The target is the secreted protein NIS1 from Diaporthales.

Target sequence: MRASSVLTASASLFSLAHARIFGVGVPSTIKPGDTFDLIIEAQNYIQPVTDVAIAVGYSLGGAPAADGLGIFLTAFDLVDESNVPVNYNKSVTLPATAHTGAATFTASLTTLYGARYEPTLVPFSISFTIGNETSTAYVYDGL

Starting nanobody (VHH), numbered sequentially rather than by an antibody scheme: QVQLVESGGGLVQPGRSLRLSCAASGYIKRILDFAWYRQAPGKQRELVASITIHGSAEYADSVKGRFTISRDNGKNTVYLQMNSLKPEDTAVYYCNVNGKNYWGQGTQVTVSS

Here is the predicted structure of the unmutated complex.
Amino acid sequence: MRASSVLTASASLFSLAHARIFGVGVPSTIKPGDTFDLIIEAQNYIQPVTDVAIAVGYSLGGAPAADGLGIFLTAFDLVDESNVPVNYNKSVTLPATAHTGAATFTASLTTLYGARYEPTLVPFSISFTIGNETSTAYVYDGL
Amino acid sequence: QVQLVESGGGLVQPGRSLRLSCAASGYIKRILDFAWYRQAPGKQRELVASITIHGSAEYADSVKGRFTISRDNGKNTVYLQMNSLKPEDTAVYYCNVNGKNYWGQGTQVTVSS
């Protein structure tokens, strides 16, 4: 946690401006059982934002039901990363039992907008492939 | 895929008012925020005002108290009411959706006697 305190002091110099999450990214192909980085993209925004949490899942083929995430993968508390205009990563593991083929990665971001802390749900959806090797190439969805 | 059409600009005397409109059309997944920017000749485009989906607004110091941003979510339209106009408000005004790099033609506002 001391390294986080040093990074927080440095981020304070850069976080005089506000920021929000505008996108997410995953590898274009992910191998079952692999741990990969979820890229969370953040950029400057004129108002403060409290990013509360992001929950992520996947489905085989196309997107799941409109209000669903498909098969649950994991979730993250994001509060400490709020208002910093720097992309960051979260580690996610695709289950070893995942079936190969075309797939959709889903995310639901819960965030509080502005000085009034206005709760907002922001969905993301990314077509990707479950395959033999996890790619270095990424695919994204954003605002 | 998103198209932005600004309107309502013109030539006015100092101290007068104008109301700008911007309609967003095309495929729009969700408009979380609108913003107004302006660009005077030889200057960088600058943020003037923004408004969240919930109606909360923020303003640049140079326009605070004189300009009011508002939105009509049913029409995907943002407005800028500009009161007490000054010569330094002379610029092309652009609206923006979700901070994306999508820009319309803008609408010219000229404040001069």

None of these binders has been made or tested; their structures and binding effects are all computed predictions.

What does D to P at position 33, in the binder's CDR1, do to the starting design?

Prediction: The mutant is a poorer predicted binder, so the start remains the running best. Neither has a reliably modelled position on the target, so contacts cannot explain the difference.

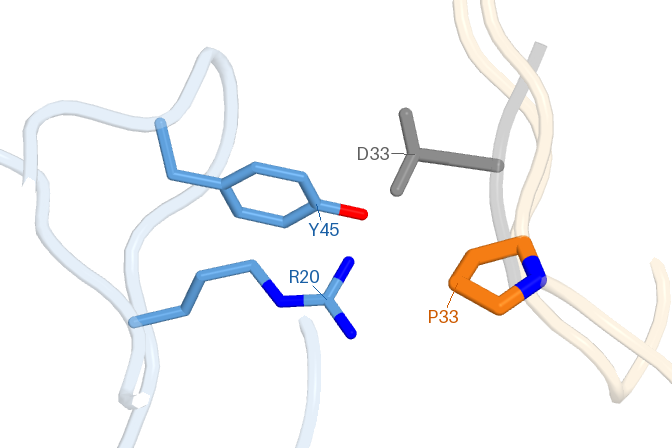
D to P at position 33, with the old side chain in gray, the new one in orange, and target R20 and Y45 in blue. Throughout, dashed lines are the polar contacts of just the one model drawn; the text follows the consensus of the predictions, so the two can differ.

How does the binder fare with D to L at position 33 plus K to V at position 100, in CDR3?

Prediction: Predicted affinity is lower than for the start. Two charged side chains become hydrophobic, but the docking stays uncertain and their effects cannot be separated.

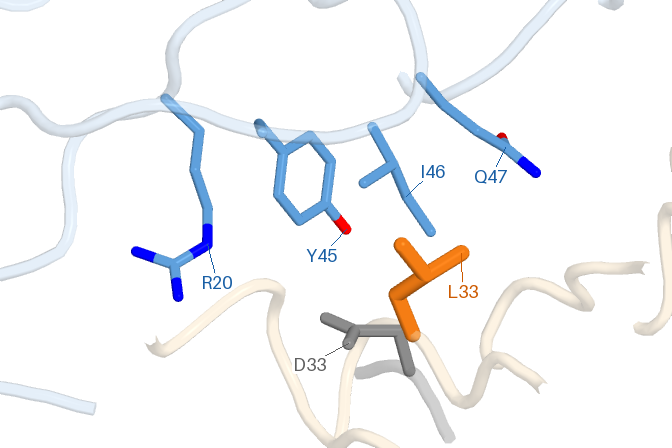
D to L at position 33, with target R20, Y45, I46 and Q47.

What follows from H to F at position 54, in CDR2?

Prediction: This is a predicted loss. Phenylalanine keeps an aromatic ring but lacks histidine's hydrogen-bonding nitrogens; without a dependable complex, it is unclear whether that matters.

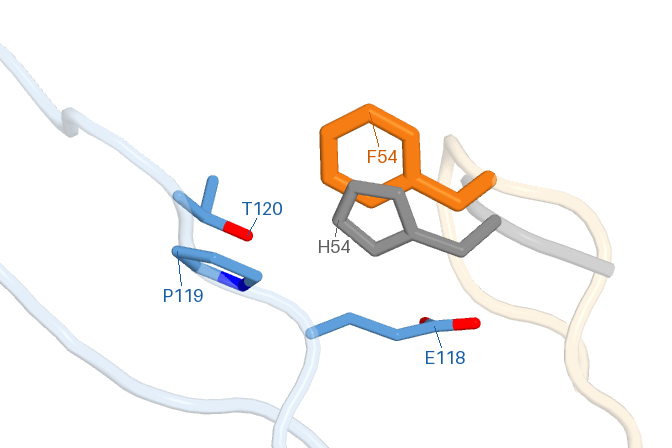
H to F at position 54, with target E118, P119 and T120.

What if CDR2 takes both T to N at position 52 and H to N at position 54?

Prediction: By the model, this mutant is less likely to bind than the start. Both positions remain polar, and no settled interface emerges to suggest a cause.

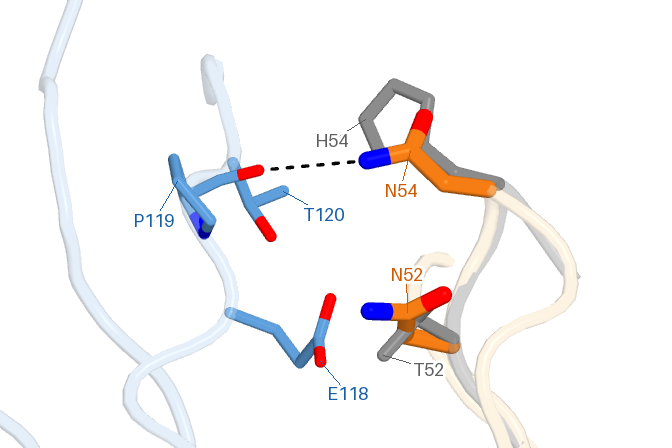
T to N at position 52 and H to N at position 54, with target E118, P119 and T120 and the old binder overlaid on the new pose.

What comes of R to Y at position 30 and D to Y at position 33, in CDR1, with I to N at position 51, in CDR2?

Prediction: Together they lower predicted affinity. Two charges give way to aromatic rings and a hydrophobic residue turns polar, but the binder's placement is too doubtful to interpret.

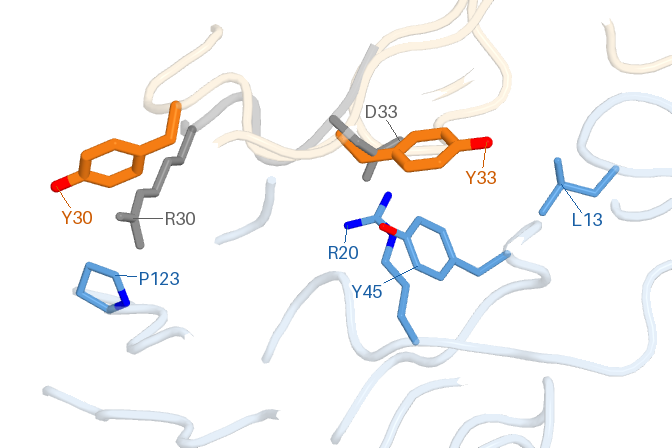
R to Y at position 30 and D to Y at position 33, with target L13, R20, Y45 and P123 and the old binder overlaid on the new pose.

How does D to M at position 33 compare with the running best?

Prediction: It makes a poorer predicted binder, again with no clear docking. All four mutants that replace binder D33 have lost, two with no other mutation, which suggests that the aspartate is useful.

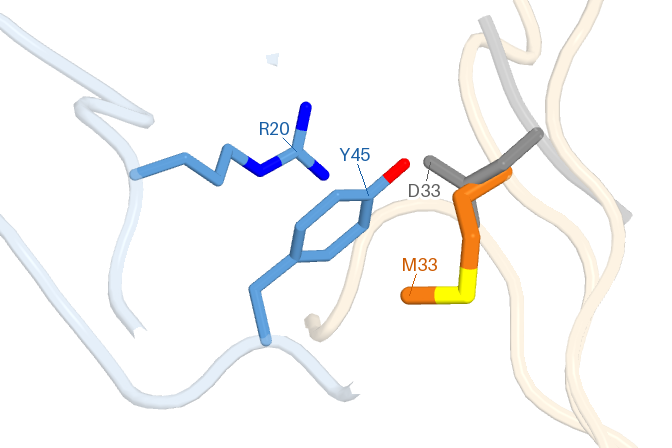
D to M at position 33, with target R20 and Y45.

What happens with N to E at position 98 and G to R at position 99, both in CDR3?

Prediction: The pair is a predicted loss. It adds two charges and removes a flexible glycine, but there are no trustworthy contacts to show which change matters.

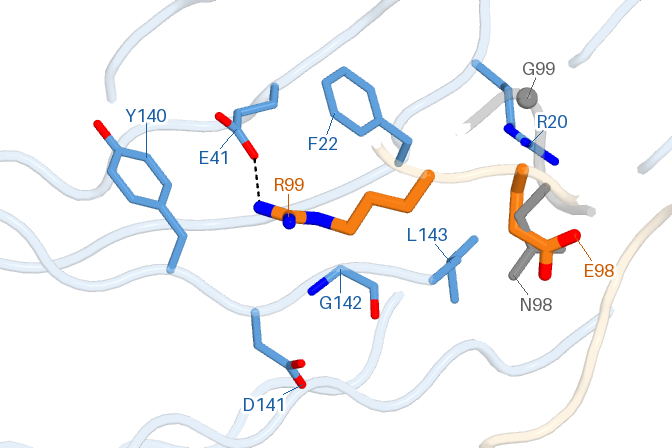
N to E at position 98 and G to R at position 99, with target residues including R20, F22, E41 and L143 and the old binder overlaid on the new pose.

What is the effect of S to Y at position 56, in CDR2?

Prediction: The model rates binding as less likely. A small polar side chain becomes a bulky aromatic one, and the unresolved complex offers no explanation.

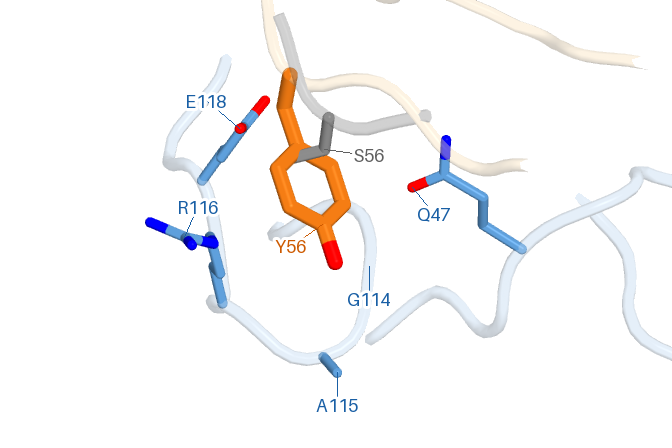
S to Y at position 56, with target Q47, G114, A115, R116 and E118.

What about L to Y at position 32, in CDR1, with H to N at position 54 and E to K at position 58, in CDR2?

Prediction: Predicted affinity is lower, and the start is still the running best. With three mutations and an uncertain placement, none can be singled out, even the charge reversal at position 58.

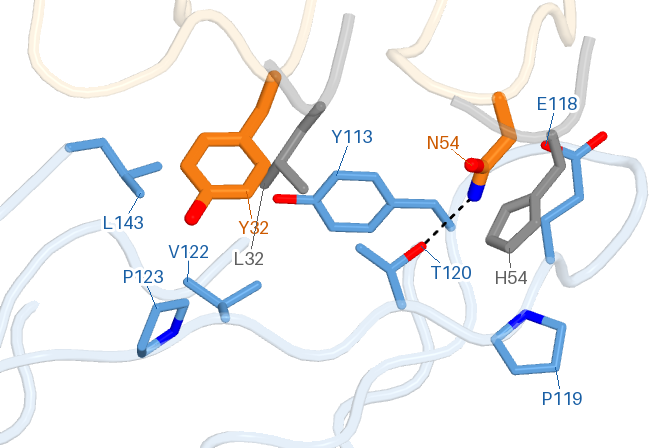
L to Y at position 32 and H to N at position 54, with target residues including Y113, E118, T120 and L143.

How does the binder respond to E to I at position 58?

Prediction: This is a predicted gain, and the mutant becomes the running best. The binder now takes a definite position, with its I58 against target Q47. Removing a negative charge, adding a hydrophobic surface, or both may help. Lysine also removed the acid, but it came with other mutations, so that comparison cannot settle the matter.

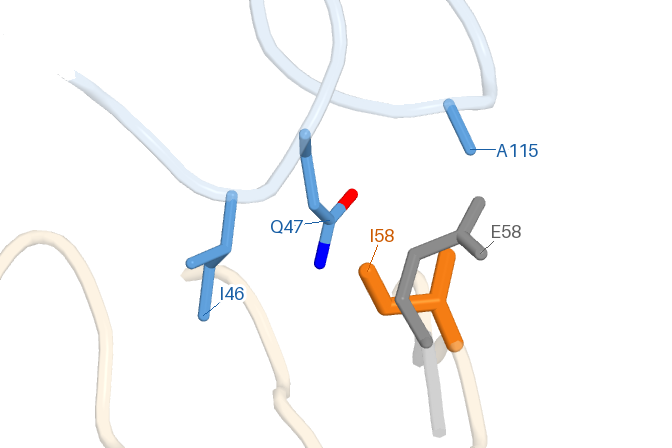
E to I at position 58, with target I46, Q47 and A115.

With I58 carried forward, what does S to W at position 50, in CDR2, do?

Prediction: Predicted affinity is higher, and W50 joins the running best. Binder S50 touched target I46 and hydrogen-bonded to Q47. The tryptophan gives up that bond and lies against target Y45 and I46, a hydrophobic patch that its broad ring probably covers better.

Elsewhere, binder K29 gains contact with target D141, binder R30 meets target P123, and binder H54 hydrogen-bonds to the backbone of target P119. Binder L32 and D33 lose their contacts with target Y113, and binder L47 leaves target I46.

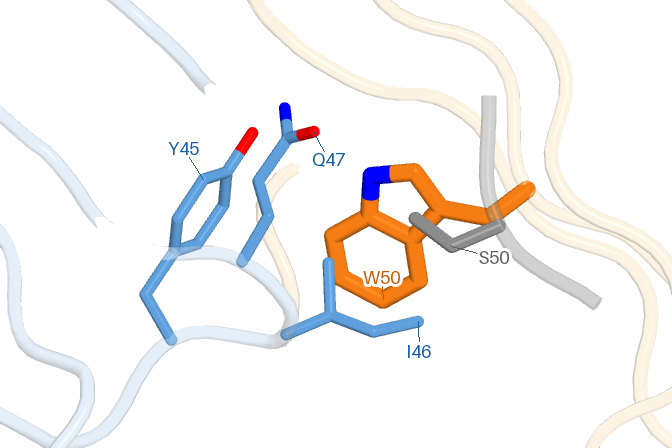
S to W at position 50, with target Y45, I46 and Q47.

What results from one mutation in each CDR: R to M at position 30, S to R at position 56 and G to M at position 99?

Prediction: The mutant is a better predicted binder, and all three mutations are kept. Binder R30 hydrogen-bonded to the backbone of target L121 and touched P123; M30 instead rests on the hydrophobic target V122. Binder S56 hydrogen-bonded to target E118, whereas R56 forms a salt bridge with it and lies against both E118 and target R116, despite the nearby like charge.

Binder G99 had no steady contact, while M99 reaches target Q43 and Y45. Binder K29 loses its packing against target D141. The new packing and salt bridge plausibly outweigh the costs, but the credit belongs to the set.

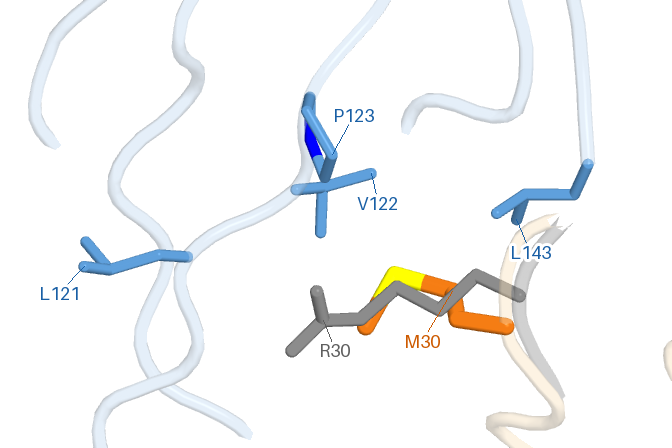
R to M at position 30, with target L121, V122, P123 and L143.

How does the running best fare with A to T at position 57, in CDR2, and K to R at position 100, in CDR3?

Prediction: It becomes more likely to bind, by the model, so both mutations carry forward. Position 57 has no steady target contact before or after. Binder K100 touched target L143 and hydrogen-bonded to its backbone; R100 lies against target F22 and hydrogen-bonds to Q43. Arginine's flat guanidinium group may suit an aromatic ring beside an amide, although its contribution is not isolated.

Binder Y27 also gains a hydrogen bond to target D141, and binder K29 and L32 meet target F124 and R20, respectively. Binder M99 stops packing against target Q43.

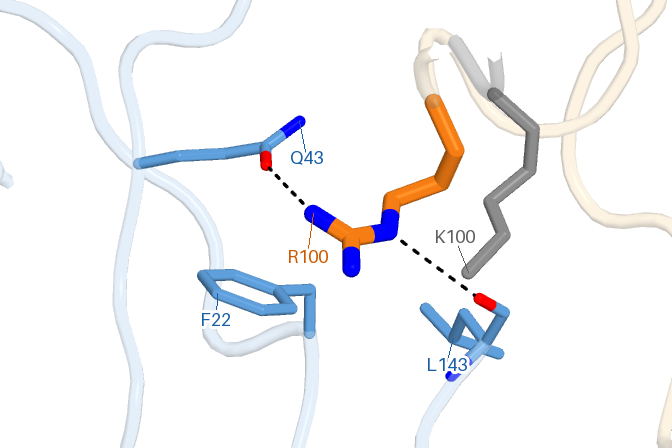
K to R at position 100, with target F22, Q43 and L143.

What do F to Y at position 34, in CDR1, and H to Y at position 54, in CDR2, do together?

Prediction: They bring a predicted gain and enter the running best. Neither residue at position 34 contacts the target steadily. Like the histidine before it, binder Y54 rests on target E118 and hydrogen-bonds to T120, and it also bonds to the backbone of target P119. Binder L32 loses contact with target R20.

Tyrosine's hydroxyl may be what helps, which would fit the earlier loss with phenylalanine. However, phenylalanine and asparagine were tried in a binder with no settled docking, and Y34 could contribute indirectly.

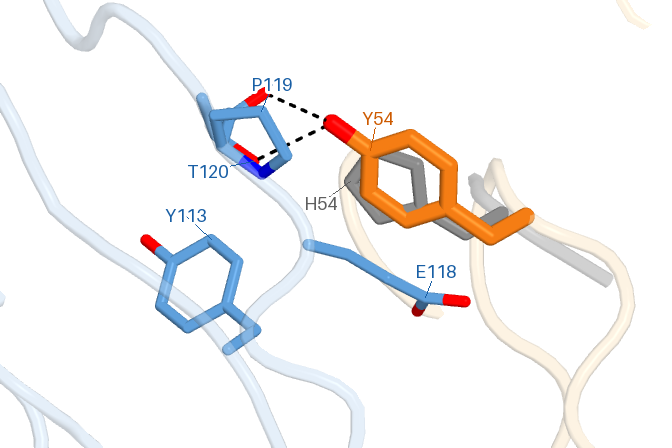
H to Y at position 54, with target Y113, E118, P119 and T120.

In this background, what is the effect of W to S at position 50, in CDR2?

Prediction: Predicted affinity is lower, so the running best keeps W50. The tryptophan covers target Y45, I46 and Q47, whereas serine only grazes I46. Binder L32 regains contact with target R20, apparently too little to compensate.

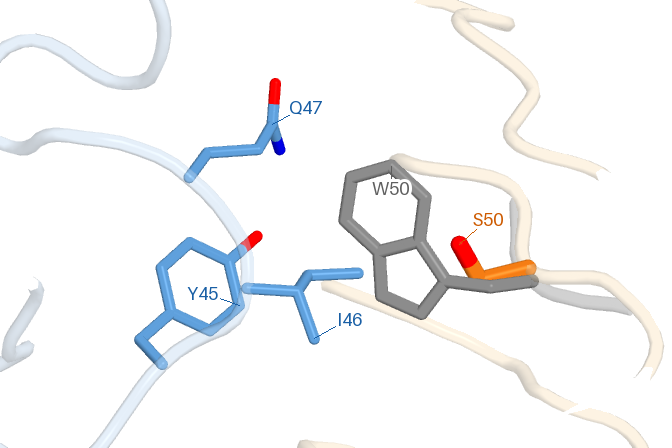
W to S at position 50, with target Y45, I46 and Q47.

The best design overall carries M30, Y34, W50, Y54, R56, T57, I58, M99 and R100. It is a far better predicted binder than the start, and its interface is modelled with confidence.

Its sequence is: QVQLVESGGGLVQPGRSLRLSCAASGYIKMILDYAWYRQAPGKQRELVAWITIYGRTIYADSVKGRFTISRDNGKNTVYLQMNSLKPEDTAVYYCNVNMRNYWGQGTQVTVSS

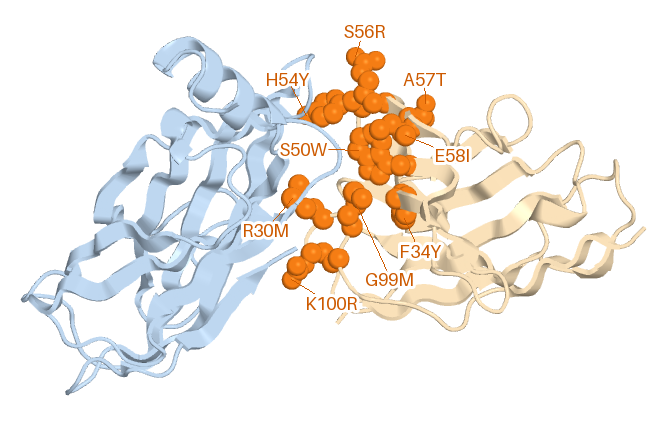
The whole final complex, with the target in pale blue, the binder in pale orange, and side chains that differ from the start as orange spheres.

Against NIS1, the predictions most clearly favor hydrophobic cover for the target loop at Y45, I46 and Q47. A large aromatic at binder position 50 and a branched hydrophobic residue at 58, which ends up on target I46, each have support from single mutations. Binder M99 adds packing against target Y45 and I46.

Other preferences rest on combined mutations. They point to a hydrophobic side chain at binder position 30 for target V122 and L143, and a hydrogen-bonding aromatic at 54 for target E118 through T120. They also favor arginine at 56 for target E118 and at 100 for target F22 and Q43.

Among unchanged binder residues, D33 forms a salt bridge with target R20 and a hydrogen bond with Y45, which may explain why its replacements fare poorly. Binder K29 pairs with target D141, binder L32 rests on target Y113 and L143, and binder N98 contacts target R20 and L143. The predictions favor keeping these, and they argue against removing the acid at 33, shrinking 50 to serine or, at least in the starting background, placing phenylalanine at 54 or tyrosine at 56.